The target is galactose isomerase.

Target sequence: MKIVVASDERTGLTDFVIKYLKDKGHKLTYLGDLIDKRKKWKWVDIGIEAAELVSKAKVDQGILFCWSGTGICMAANKVKGIRAASCWDSETTRLARKWDDANVLCMSLRATSEQVAKEIIDVWFLTKFDEESLDQAHKLDKMI

Starting minibinder sequence: GREKLIELHEYFKREIAKFLKENPNHTAKEFISFVDDLADKTKDPAISVIALYVEEGDEDLIVTIKFRNKDGETLDITVEIPN

All structures and outcomes here are computed, and none has been confirmed by experiment.

Problem. The starting binder is the first template, the design to which edits are made. Its E55, in the first strand, rests against target T29. What does E55L do?

Solution. Predicted binding is weaker, and the template stays. The model cannot place this design reliably, so there are no new contacts to read. Leucine removes a negative charge, which this part of the strand may need.

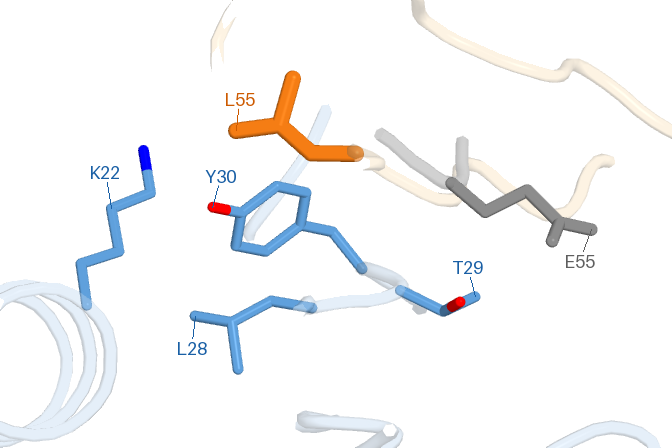
E55L is laid onto the template's pose near target K22, L28, T29 and Y30, with the old side chain gray, the new one orange and target residues blue. These views use one predicted model apiece and draw its polar contacts as dashes; the text follows the consensus of the predictions, so the two can differ.

Problem. E55D shortens the same neighbor of target T29 by one carbon. How does this design compare?

Solution. Predicted binding is about the same, and the edit is not kept. The pose shifts: D55 forms a salt bridge with target K22, makes a backbone hydrogen bond with L28 and touches Y30. The binder gains contacts at target R38, K40 and W41 but loses some at E49 and L53, so the changes may cancel. Beside the leucine result, this suggests that charge matters more than length at position 55.

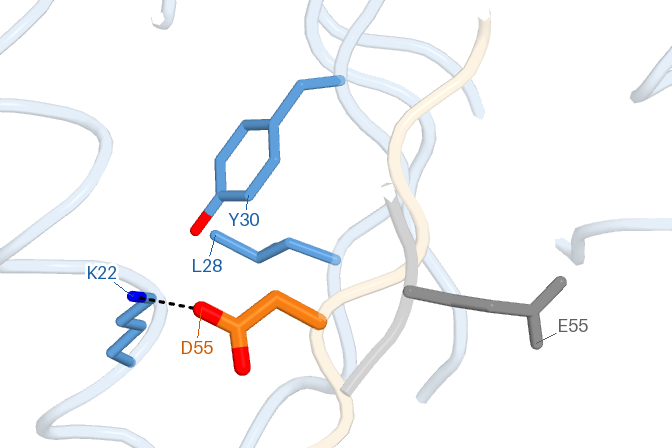
E55D is shown with target K22, L28 and Y30, the old binder laid onto the new pose.

Problem. Binder E56 forms a salt bridge with target K22, bonds to the backbone of L28, and both touches and hydrogen-bonds to Y30. What follows from E56Q?

Solution. The edit is expected to reduce affinity and is dropped. No dependable pose emerges. Glutamine has nearly the shape of glutamate and can still hydrogen-bond, so the likely loss is the charge that pairs with target K22.

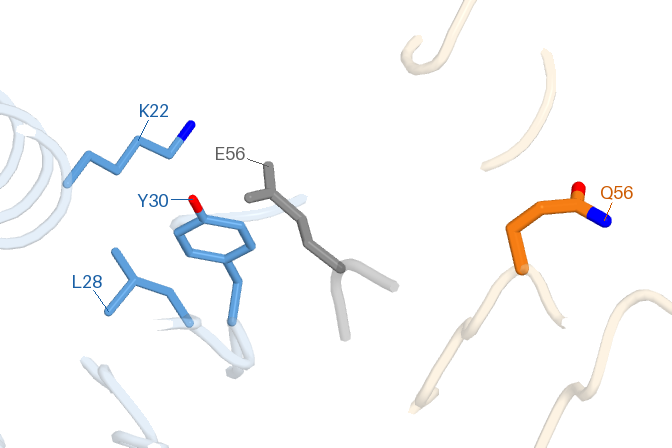
E56Q is laid onto the template's pose beside target K22, L28 and Y30.

Problem. Binder A51, in the first strand, touches E49 on a target helix. How does A51K fare?

Solution. This design is less likely to bind, by the model, and alanine stays. Its placement on the target is uncertain. Lysine could in principle pair with the glutamate, but it may be too long for a space that suits a methyl group.

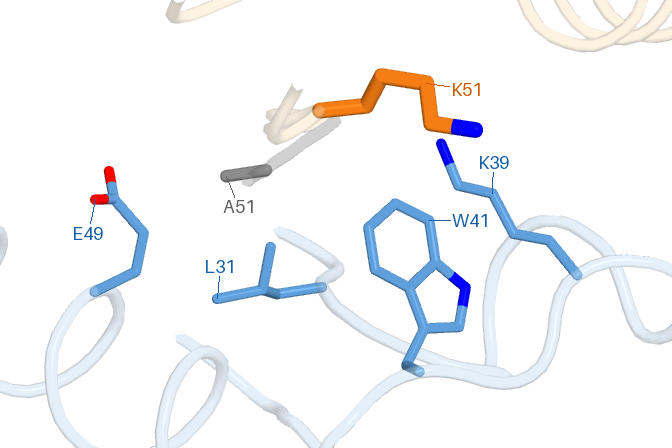
A51K is laid onto the template's pose among target L31, K39, W41 and E49.

Problem. E56F puts an aromatic ring in place of the binder glutamate that meets target K22, L28 and Y30. What is the effect?

Solution. The edit is predicted to be damaging and is set aside. The model settles on no clear arrangement. A ring might lie against target Y30, but like glutamine it offers K22 no salt bridge, which again points to a need for negative charge.

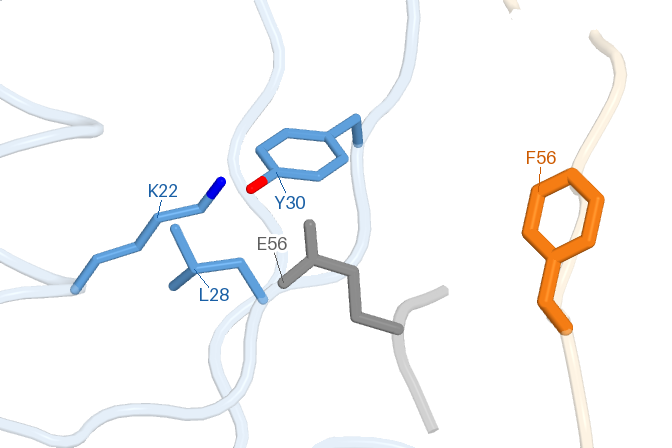
E56F is laid onto the template's pose next to target K22, L28 and Y30.

Problem. Binder L52, in the first strand, lies against W41 in a target loop. What happens with L52M?

Solution. The edit is predicted to be tolerated, with no real gain, so the template keeps leucine. Methionine only grazes target Y30, L31 and I35. A flexible, nonpolar side chain of similar size seems an adequate substitute.

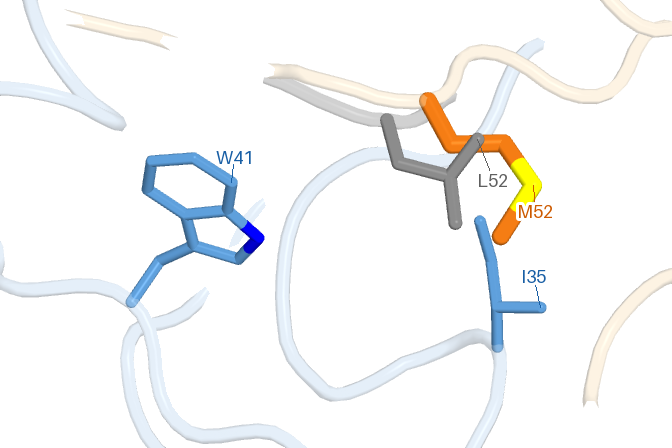
L52M is shown with target I35 and W41.

Problem. Binder V49, early in the first strand, has no consistent contact with the target. What does V49N change?

Solution. Predicted binding is far stronger, and this design becomes the template. N49 sits against D45 on a target helix. In the binder's second strand, K66 and R68 gain salt bridges with target E52, while binder L52 reaches target D36 and binder Y53 leaves target E49. A polar amide probably suits this acidic surface better than valine, and part of the gain may come from the rearranged contacts around it.

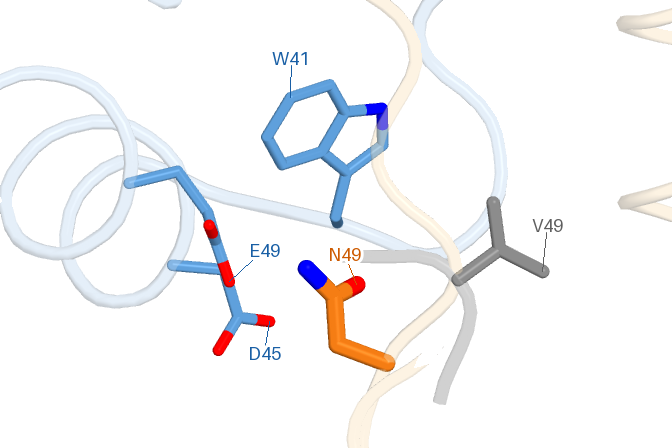
V49N is shown with target W41, D45 and E49, the old binder laid onto the new pose.

Problem. In this template, binder D36 on the second helix lies close to the target's own D36. How does D36V compare?

Solution. The edit is expected to enhance affinity and joins the template. V36 nestles against target D36 and K39. Target R38 gains a hydrogen bond from binder S33 and a salt bridge from binder D37. Binder L52 trades target D36 for W41, which binder A51 no longer touches. Removing the repulsion between two acids plausibly lets the helix settle against the target loop.

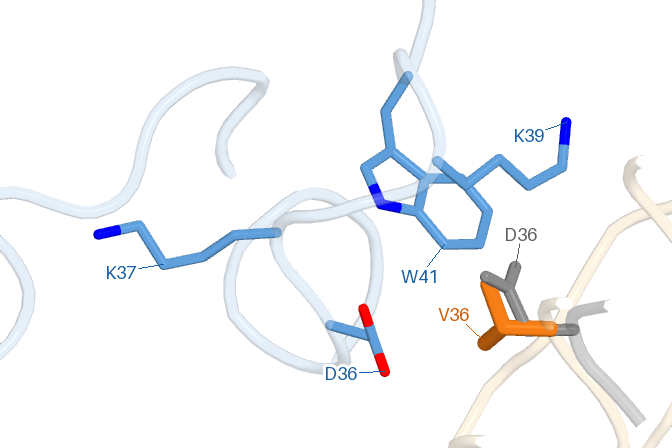
Binder edit D36V is shown with target D36, K37, K39 and W41.

Problem. Binder L52 now touches both I35 and W41 of the target. What comes of L52W?

Solution. The design is predicted to bind worse, so leucine remains. W52 keeps the contact with target W41 but not I35. Binder A51 also meets W41, and binder V36 loses target K39. Since methionine is tolerated in the earlier template, the trouble is probably the bulk and rigidity of the ring.

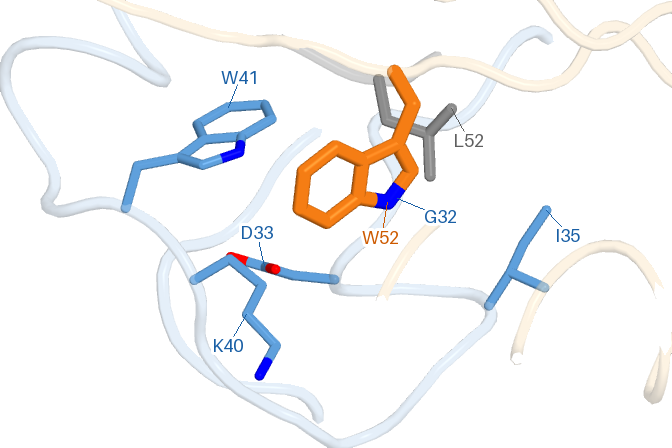
L52W is shown with target G32, D33, I35, K40 and W41.

Problem. Binder V36 rests against target D36 and K39. What does the model make of V36R?

Solution. Predicted binding is weaker, and valine is retained. R36 forms a salt bridge with target D36 and touches R38 and W41, while binder D40 pairs with R38. However, the new positive charge also sits close to that of target R38. This loop carries both charges, which may be why neutral valine does better than either aspartate or arginine.

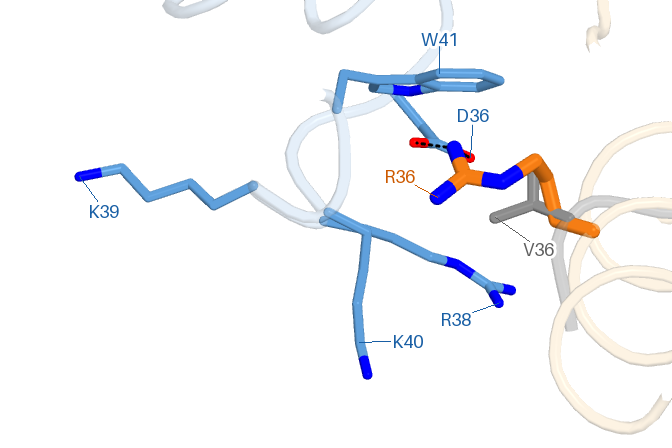
V36R is shown with target D36, R38, K39, K40 and W41.

Problem. Binder D40, one turn along the second helix, makes only glancing contact with target K39. How does D40M fare?

Solution. Expected affinity is essentially unchanged, as is the template. M40 lies along target R38 and K39, but binder V36 loses its contact with K39. The edit seems to exchange one contact for another.

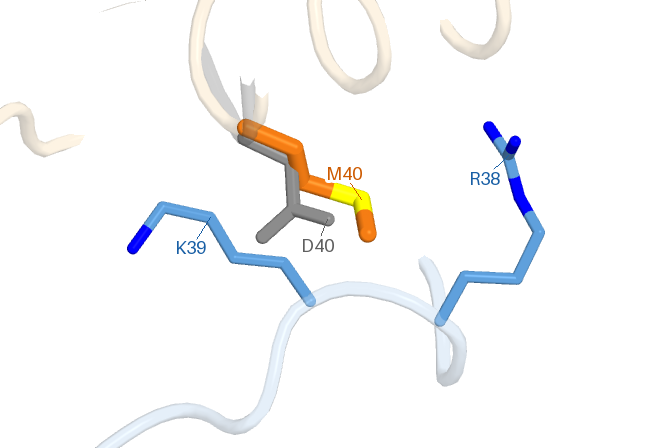
D40M is shown with target R38 and K39.

Problem. Binder V54 pairs its backbone with Y30 in a target strand, and its side chain meets target I35. What does V54L do?

Solution. The edit is predicted to be damaging and is not carried forward. L54 keeps both interactions and adds packing against target Y30, so the contacts do not explain the result. One possibility is that valine, branched close to the backbone, better supports the strand shape.

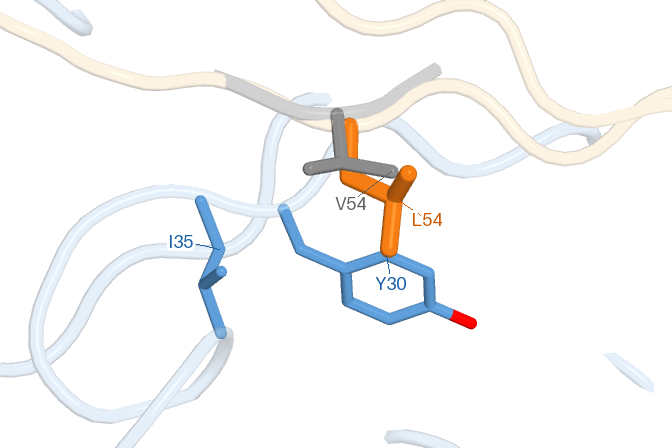
V54L is shown with target Y30 and I35.

Problem. Binder H9 belongs to the first helix and makes no lasting contact with the target. What is the effect of H9A?

Solution. By the model, this design is less likely to bind, and histidine stays. A9 does not engage the target either, but binder L52 loses its contact with target W41. The effect is presumably indirect, perhaps through how the helix supports the binder's fold.

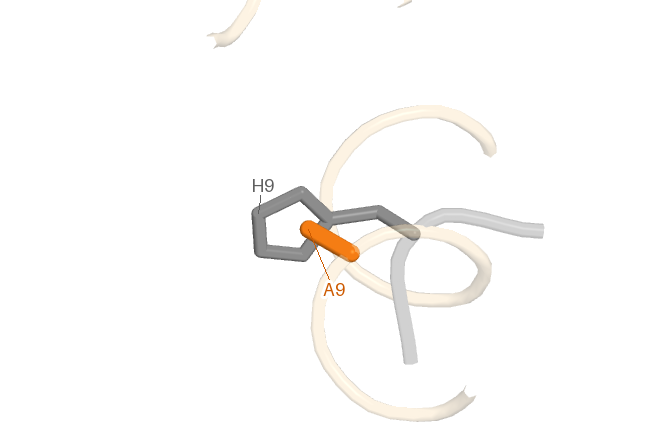
H9A is shown with no target residue close enough to be drawn.

Problem. V54Q places a longer, polar side chain at the binder position that meets target Y30 and I35. How does this design compare?

Solution. It is predicted to bind far worse and is discarded. The model finds no trustworthy placement. An amide is probably a poor partner for nonpolar target I35, and a mismatch here could disturb the pairing of the two strands.

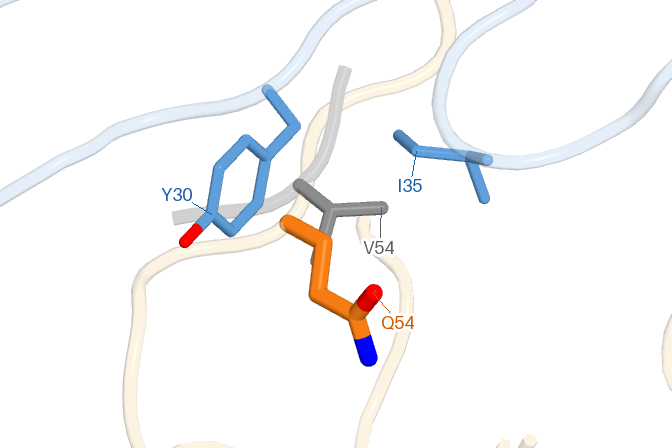
V54Q is laid onto the template's pose beside target Y30 and I35.

Problem. V54T swaps a methyl group for a hydroxyl on the same valine, next to target Y30 and I35. What follows?

Solution. The edit is expected to reduce affinity, so the template keeps V54. T54 holds the same contacts, but binder E56 loses its hydrogen bonds to target L28 and Y30, and binder V36 loses target K39. Threonine has valine's shape and leucine has its nonpolar character, so the position appears to need both.

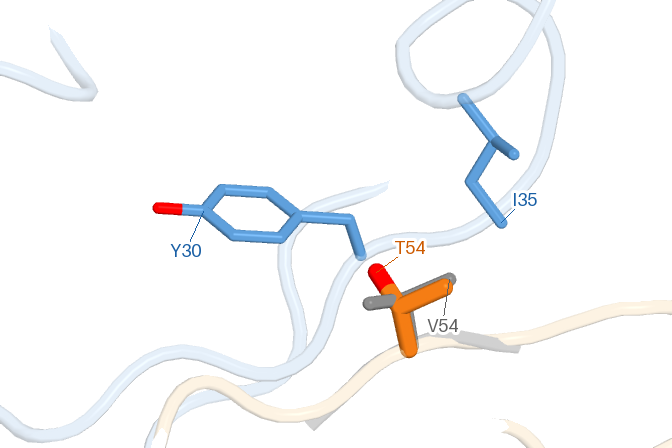
V54T is shown with target Y30 and I35.

Problem. Binder A39, on the second helix, has no regular partner on the target. What happens with A39M?

Solution. The edit is predicted to be advantageous and enters the template. M39 reaches target W41, although a hydrogen bond from binder S33 to target R38 is lost. The long, flexible side chain probably covers a part of the tryptophan ring that alanine cannot reach.

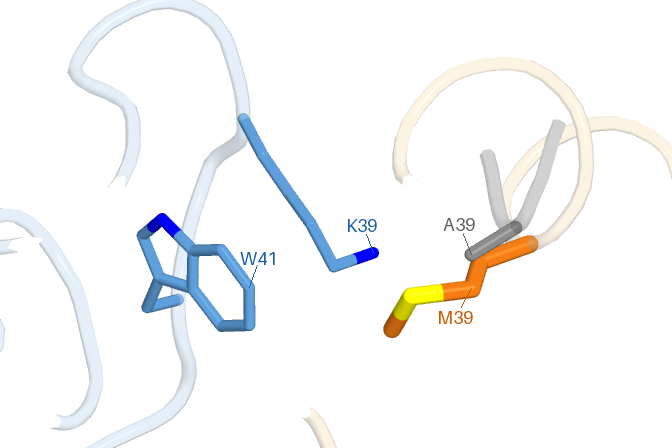
A39M is shown with target K39 and W41.

The best design overall carries V49N, D36V and A39M. It is predicted to bind far better than the start, and its interface is modelled with confidence.

Final sequence: GREKLIELHEYFKREIAKFLKENPNHTAKEFISFVVDLMDKTKDPAISNIALYVEEGDEDLIVTIKFRNKDGETLDITVEIPN

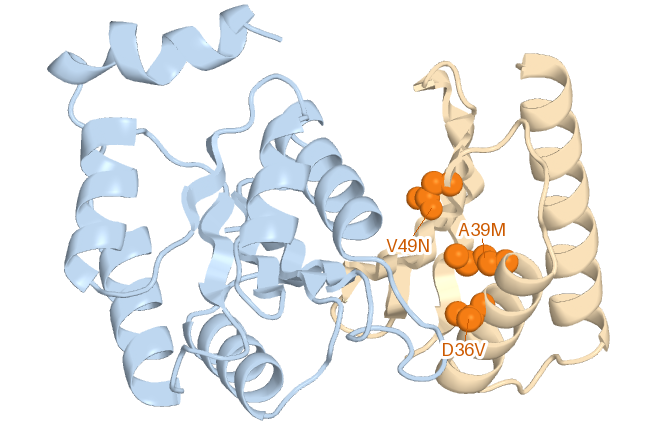
The whole final complex is shown with the target pale blue, the binder pale orange and the side chains from D36V, A39M and V49N as orange spheres.

For this target, the predictions favor a binder strand that pairs with the backbone of target L28 and Y30. That strand does best with valine at 54 against target I35, glutamate at 56 for target K22, an acidic residue at 55, a small one at 51 and a medium-sized nonpolar one at 52. Toward the target's acidic helix, they favor a polar asparagine at binder position 49 beside target D45, with binder K66 and R68 supplying positive charge to target E49 and E52. Against the target loop, the binder's second helix does best with a small, neutral side chain at 36 and a long, nonpolar one at 39 that reaches target W41.

The predictions argue against removing the charge at binder positions 55 or 56, placing a charge at 36, putting lysine at 51 or tryptophan at 52, and making 54 larger or more polar. They also favor keeping binder H9, even though it lies outside the interface.